Side-chain replacements in a nanobody against ribosome-binding factor A

The target is ribosome-binding factor A from Pseudomonadota, a bacterial protein that assists maturation of the small ribosomal subunit. The site spans a helical surface, neighbouring strands and their loops. The binder is a nanobody, with three variable loops (CDR1 to CDR3) on a framework. Nothing here is measured: the structures are computed, and every binding outcome is inferred from them.

Target sequence: MTRSRKSSSQGPTQRQLRVGEEIRHILATILSRGDYSHPLLEEASVIVTEVRISPDLKHAKVFITSLGGKKMEAVVKILNEASSQLRNSLGRALTIKYTPQLQFKADTTFEEAAKIATLLHSDHVAQDLKKK

Starting nanobody: QVQLVESGGGLVQAGGSLRLSCAASGFTFEVWRMEWYRQAPGKEREGVALIRPAGHGTRYADSVKGRFTISRDNAKNTVYLQMNSLKPEDTAVYYCNVDVLNDGGEEYNYWGQGTQVTVSA

The two are predicted to dock like this:
């Protein structure tokens, strides 16, 4: 009898990774196909750079950038206002039972000005995040 | 508790190389994007490199592209920054960073203590 194929730490971790990457691909496709009601999204050339999913698979942070970093704040706002619609589209393409709730965020690691703008508009809660 | 501990900094002459390590503990390392930042005296902290989970890629600041390489070893819960062709402007404290999510979808951001890199002319 072989019982060594089960690793106690690998199943949930692997599912989290797989679901996150699946969501990234589906959202990239949805966003590339048409934003007739959102001309700014077409102009900004939105790219999904990463999806971070919670361990219970119920919450997804979707990181995006735009070509040249332009209008990131406005793009993030528009995507979050459309998050329920985008979640519905995602749910039609996902094979898992529960579709995670979506929150869009700017991917600002290399965009110093965008990081400063994000901090100023997120209205500091940065002090609430001083957990270290 | 989450800990990030950087090591491998030091003094090196221009053109030299260093390899930084960031040992991580207290969270499921392999599912999160890991990032390196640096901060020179009197300047704002800036992103240097990031590595996504599961081989999904890397990105670099323009100032280090072609000279620095980020990598990770999930078996050791460690992220690395190989720094080649070092220049005096690379002098900074280098920090490891991670944002993780809990089951409620809340983000928690963690920084290491930093490791000093000094590049002499």
């Amino acid at each position: 009898m072989t019982r060594s194929r089960k690793s106690s730490s690998q199943g949930p971790t692997q599912r989290q990774l797989r679901v996150g990457e699946e969501i990234r691909h589906i959202l990239a496709t949805i966003l590339s196909r048409g934003d007739y009601s959102h001309p700014l999204l077409e102009e900004a050339s939105v790219i999904v750079t990463e999806v971070r999913i919670s361990p219970d698979l119920k919450h997804a942070k979707v990181f995006i950038t735009s070509l040249g970093g332009k209008k990131m704040e406005a793009v993030v706002k528009i995507l979050n206002e459309a998050s329920s619609q985008l979640r519905n589209s995602l749910g039609r393409a996902l094979t898992i039972k529960y579709t995670p709730q979506l929150q869009f965020k700017a991917d600002t690691t290399f965009e110093e000005a965008a990081k400063i703008a994000t901090l100023l508009h997120s209205d500091h809660v940065a002090q609430d995040l001083k957990k270290k | 508790q989450v800990q990030l501990v950087e090591s491998g900094g030091g003094l090196v002459q221009a053109g030299g190389s260093l390899r930084l390590s960031c040992a991580a503990s207290g969270f499921t390392f392999e599912v999160w994007r890991m990032e390196w930042y640096r901060q020179a005296p009197g300047k704002e902290r800036e992103g240097v490199a990031l590595i996504r989970p599961a081989g999904h890629g890397t990105r670099y600041a323009d100032s280090v592209k072609g000279r620095f390489t980020i990598s990770r070893d999930n078996a050791k819960n460690t992220v690395y920054l190989q720094m080649n062709s070092l220049k005096p402007e690379d002098t900074a404290v280098y920090y490891c960073n991670v944002d993780v999510l809990n089951d409620g979808g809340e983000e928690y951001n963690y920084w290491g203590q930093g490791t000093q890199v000094t590049v002499s002319a």

Residues are numbered sequentially along each chain, without an antibody numbering scheme. In the starting model, CDR1 and CDR2 meet the helical target residues T13, Q16, L17 and E21. CDR3 lies along target R52 to D56 and K61, while CDR2 and the framework contact target F110. Each candidate carries replacements in the nanobody and is compared with the incumbent, the best design up to that point.

1. With D99E and D103N, both in CDR3, predicted affinity increases. Binder E99 keeps the salt bridge that aspartate made with target R52. Binder N103 retains a hydrogen bond to the backbone of target D56 but no longer sets a negative charge beside that acidic side chain, and its own backbone gains a hydrogen bond to target H59. Elsewhere, binder R52 gains a salt bridge with target D107, and binder E35 loses its links to target R52 and T109. Relief of charge repulsion is a plausible cause, although the two replacements are not separated. This candidate becomes the incumbent.

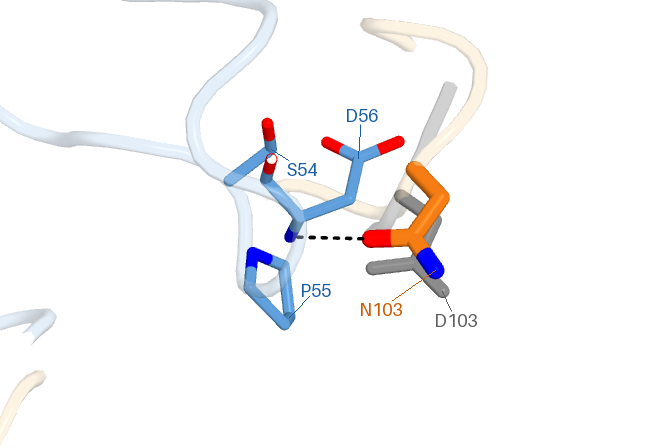
D103N beside target S54, P55 and D56, with the old side chain in gray, the new one in orange and target residues in blue. In every panel, a dashed line is a polar contact in that particular model; the text goes by what most predictions agree on, which may be fewer bonds.

2. L101Y, in CDR3, produces a large decrease in predicted affinity. In the incumbent, binder L101 nestles among target R52, I53, S54, H59 and K61. The tyrosine variant cannot be placed reliably on the target, so its contacts are unknown. A rigid, hydroxyl-bearing ring may be too large for the space that leucine fills. The incumbent keeps L101.

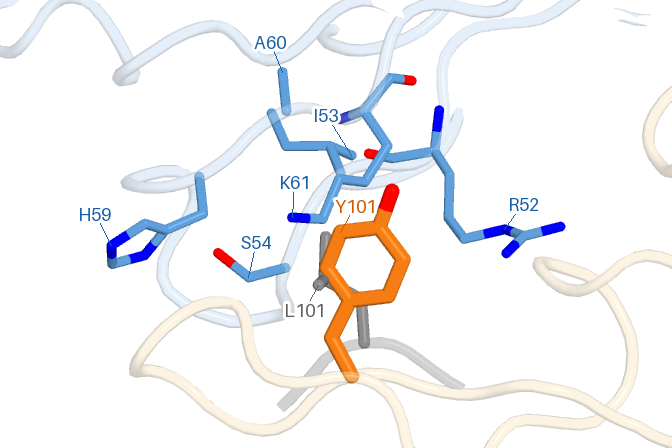
L101Y laid onto the earlier pose, among target R52, I53, S54, H59, A60 and K61.

3. Predicted affinity increases with A54G in CDR2. Both alanine and glycine only graze target L17. Farther away, binder E35 regains its hydrogen bond to target T109 and binder L50 again rests against that residue, while binder R52 loses its salt bridge with target D107. The local contacts do not explain the gain, though glycine's backbone freedom may let the loop settle differently. G54 is carried forward.

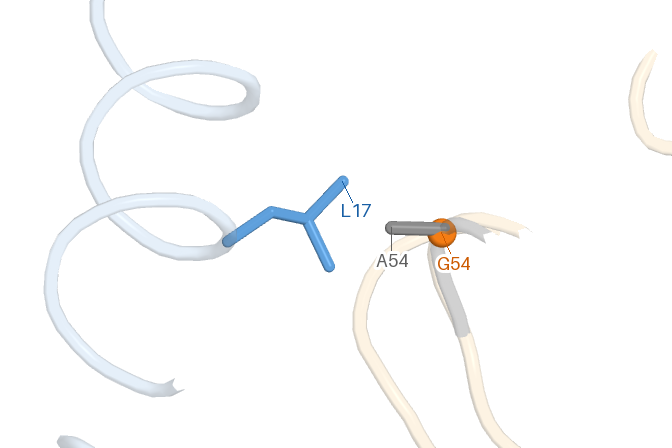
A54G near target L17, with the old binder laid onto the new pose.

4. Combining L50Y in CDR2 with E107I in CDR3 decreases predicted affinity sharply. Binder Y50 still contacts target F110 but loses T109. Binder I107 stays against target K61 but cannot form the salt bridge that glutamate made with target K105. The nanobody shifts, and the salt bridge from binder R59 to target D107 disappears. Removing an acid from beside two lysines is probably costly, but the larger ring at position 50 could also be responsible. Neither replacement is kept.

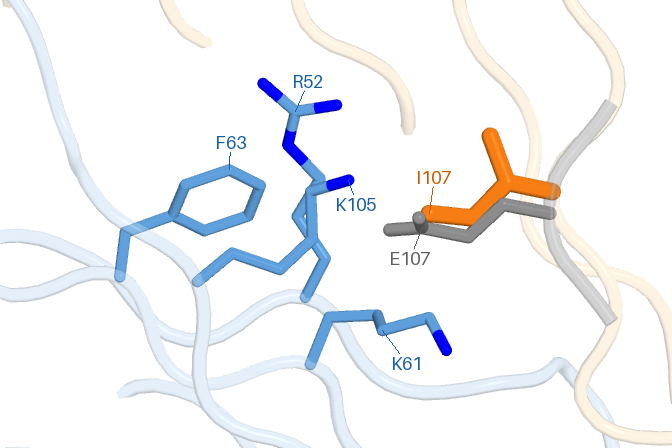
E107I with target R52, K61, F63 and K105.

5. N102D, in CDR3, leaves predicted affinity essentially unchanged. Asparagine and aspartate are similar in shape, and each makes only marginal contact with target S54 and P55. The added charge finds no evident partner. The incumbent stays as it is.

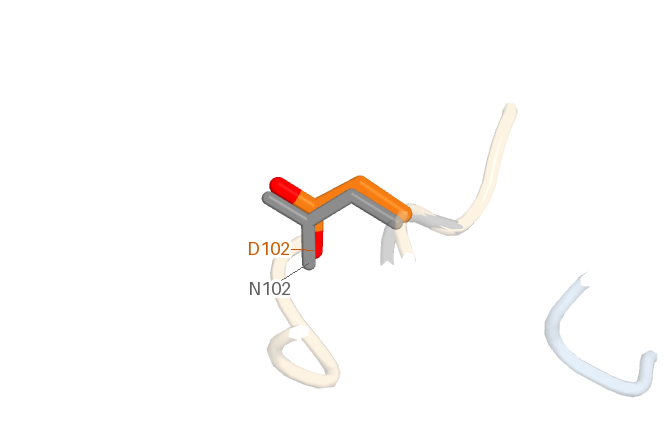
N102D, with no target residue close enough to be drawn.

6. For the CDR3 replacements N103D, G104D and G105L, predicted affinity decreases steeply. In the incumbent, binder N103 contacts target P55, D56 and H59, binder G104 brushes target H59, and the backbone of binder G105 hydrogen-bonds to target K61. The variant yields no dependable model of the complex. Restoring an acid beside target D56 may bring back repulsion, and replacing two glycines may crowd or stiffen the loop, but these effects cannot be told apart. The candidate is discarded.

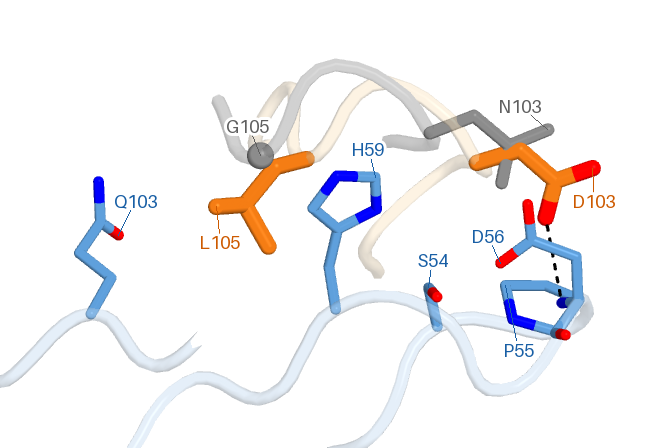
N103D and G105L with target S54, P55, D56, H59 and Q103.

7. Predicted affinity decreases when CDR2 receives R52K. Binder R52 forms a salt bridge with target E21, despite the nearby positive charge of target R24. Lysine instead hydrogen-bonds to the backbone of target T49. The bond from binder E35 to target T109 is also lost, and binder D62 comes near the like-charged target E111. Positive charge alone appears insufficient here, perhaps because arginine's longer reach and broad guanidinium group suit E21 better. Arginine is retained.

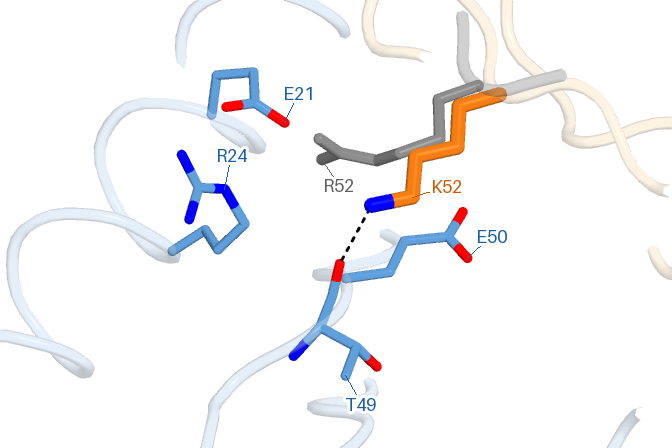
R52K with target E21, R24, T49 and E50.

8. T28V in CDR1, together with N102D and G104D in CDR3, increases predicted affinity. All three positions are peripheral before and after: binder residue 28 skims target T13, residue 102 skims target S54 and P55, and residue 104 skims target H59. These contacts offer no explanation. N102D alone was neutral in candidate 5, which points to the other replacements or to the combination. G104D is evidently tolerable in this setting, making N103D and G105L the likelier liabilities in candidate 6. All three replacements enter the incumbent.

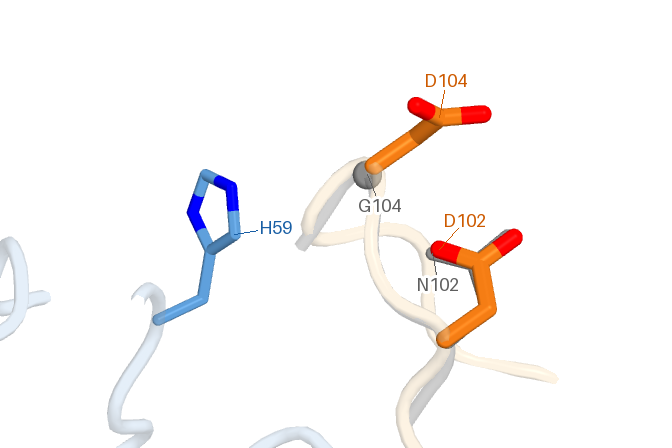
N102D and G104D near target H59.

9. A large decrease in predicted affinity follows G47L in the framework with L101F and E107M in CDR3. In the incumbent, binder G47 makes a backbone-to-backbone hydrogen bond with target T109, binder L101 sits between target R52 and K61, and binder E107 forms salt bridges with target R52 and K105. No trustworthy placement emerges for the variant. Added bulk at 47, a ring at 101 and loss of charge at 107 could each contribute. The incumbent is unchanged.

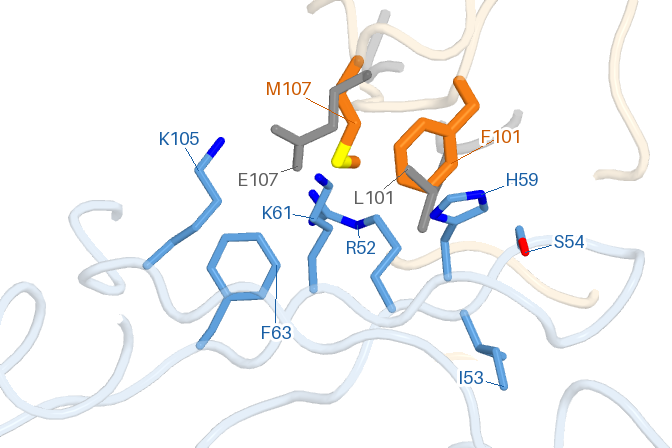
L101F and E107M laid onto the earlier pose, with target R52, I53, S54, H59, K61, F63 and K105.

10. E30D in CDR1 and G105A in CDR3 together decrease predicted affinity. Binder E30 lies against target T13, whereas the shorter aspartate only grazes T13 and L17. Binder A105 preserves the backbone hydrogen bond to target K61 and adds contact with target H59, but binder L101 loses its own contact with that histidine. The new methyl group may disturb the fit of leucine, or the shortened acid may account for the loss. Both replacements are dropped.

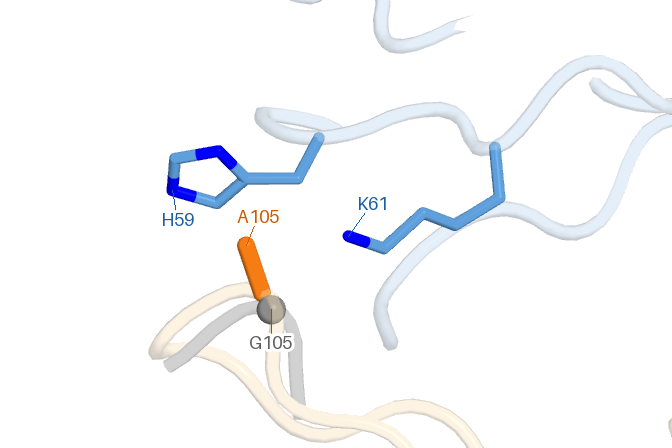
G105A beside target H59 and K61.

11. With the framework replacement G47H, predicted affinity decreases markedly. The backbone hydrogen bond from binder G47 to target T109 is lost, and histidine makes no lasting contact in its place. The nanobody moves, breaking the links from binder E35 to target T109, binder R33 to target D107 and binder R52 to target E21. Binder R52 pairs with target D107 instead. Glycine probably allows a close backbone approach that a bulky side chain obstructs, which also fits candidate 9. G47 stays.

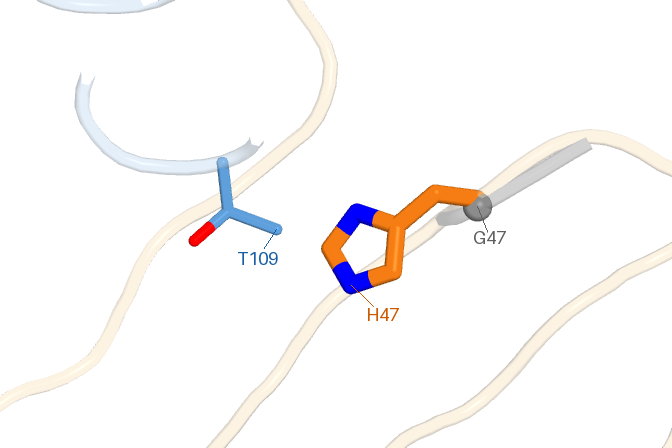
G47H near target T109, with the old binder laid onto the new pose.

12. Predicted affinity decreases with D102A in CDR3. Aspartate makes only glancing contact with target S54 and P55, and alanine does likewise with target S54 and H59. Binder L101 gains contact with target A60, but the salt bridges from binder R52 to target E21 and from binder R59 to target D107 are lost. The effect seems indirect. Since asparagine and aspartate performed alike, a small polar side chain may support the loop's shape regardless of charge. The incumbent retains D102.

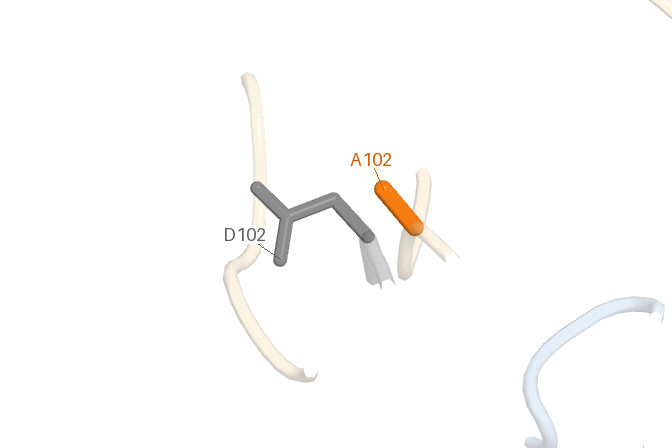
D102A, with no target residue near enough to be shown.

13. The CDR3 pair E99V and L101Q decreases predicted affinity by a wide margin. Binder V99 still touches target R52 but forms no salt bridge. Binder Q101 hydrogen-bonds to target K61 and the backbone of target H59, while giving up leucine's contacts with target R52 and I53. The nanobody is displaced, and binder E35 and L50 lose target T109. The new hydrogen bonds apparently do not make up for the lost charge pairing and nonpolar contact, although neither replacement is isolated. The candidate is not adopted.

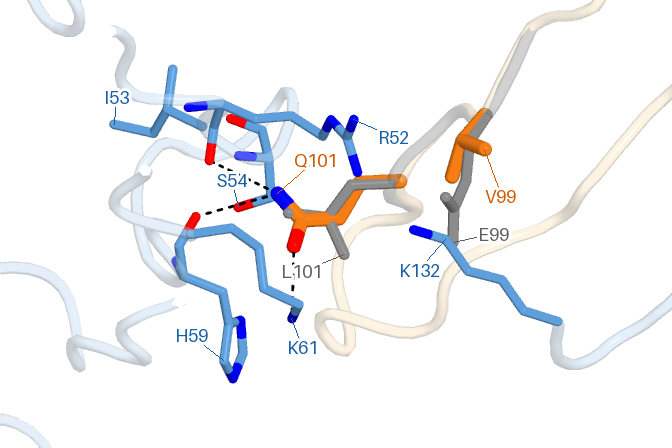
L101Q and E99V with target R52, I53, S54, H59, K61 and K132, the old binder laid onto the new pose.

14. L101W, in CDR3, brings a large decrease in predicted affinity. Leucine's close fit against target R52, I53, S54, H59 and K61 gives way to a complex that cannot be modelled with confidence. As with tyrosine, and possibly phenylalanine, the likely reason is an aromatic ring too large for the space. Leucine remains.

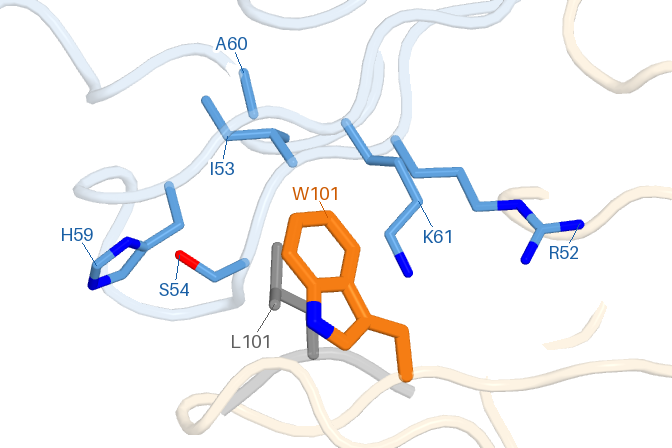
L101W among target R52, I53, S54, H59, A60 and K61.

15. Predicted affinity holds about level with V48A in the framework. Valine and alanine both lie at the fringe of target F110, so trimming this side chain appears to remove little from the interface. The incumbent keeps V48.

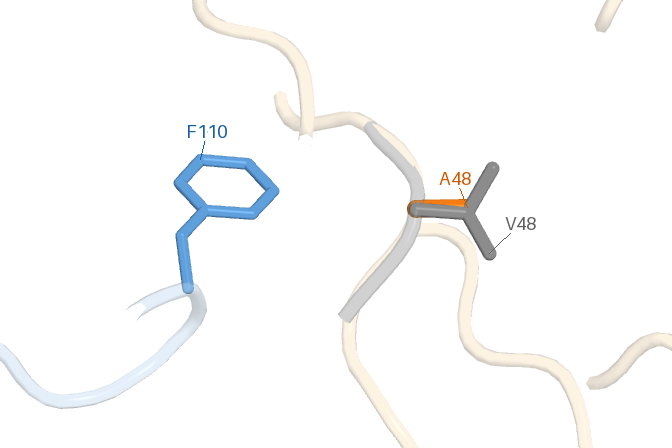
V48A near target F110.

16. With E30D in CDR1 and G105E in CDR3, predicted affinity decreases strongly. Binder D30 loses target T13 and only brushes L17. Binder E105 leans on target H59 but lacks glycine's backbone hydrogen bond to target K61. The nanobody changes position, with binder R33 losing target D107 and binder E35 and L50 losing target T109. Candidate 10 shares E30D and suffers less, so glutamate at 105 is less well tolerated than alanine, probably because of its bulk. Neither replacement is carried forward.

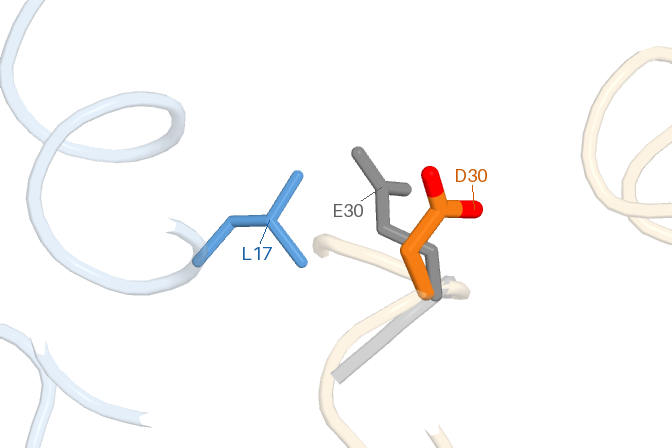
E30D near target L17, with the old binder laid onto the new pose.

The best design overall is candidate 8, which carries T28V, A54G, D99E, N102D, D103N and G104D. Its predicted affinity is far higher than that of the starting nanobody, and its interface is modelled with confidence.

Final nanobody: QVQLVESGGGLVQAGGSLRLSCAASGFVFEVWRMEWYRQAPGKEREGVALIRPGGHGTRYADSVKGRFTISRDNAKNTVYLQMNSLKPEDTAVYYCNVEVLDNDGEEYNYWGQGTQVTVSA

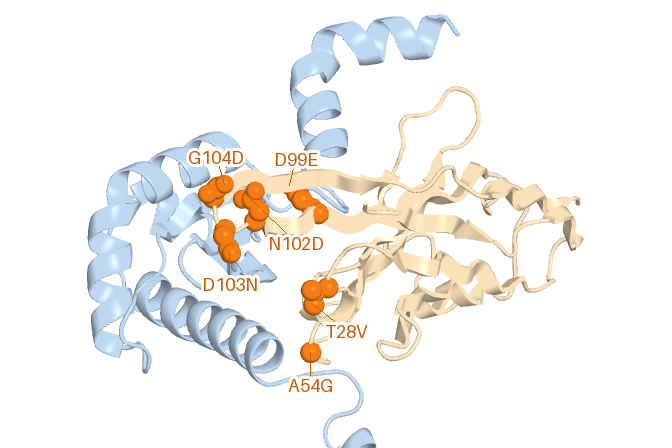
The final complex, with the target in pale blue, the binder in pale orange and side chains that differ from the start as orange spheres.

For this target, the predictions favor leucine at binder position 101, set among target R52, I53, S54, H59 and K61, with acids at 99 and 107 to pair with target R52 and K105. They favor neutral asparagine at 103 beside target D56, a small polar residue at 102, and arginine at 52 to reach target E21. Glycine is preferred at 47 and 105, where the binder backbone bonds to target T109 and K61, and at 54 for less clear reasons. The modelled interface also rests on binder E30, V31 and P53 against the target helix, binder R33 and R59 paired with target D107, and binder L50 against target T109 and F110.

The predictions disfavor aromatic rings at binder position 101, bulky side chains at 47 or 105, lysine at 52 and alanine at 102. Removing the acids at 99 or 107, placing one at 103, shortening E30 and enlarging L50 also look unfavorable, although that evidence comes only from combined replacements.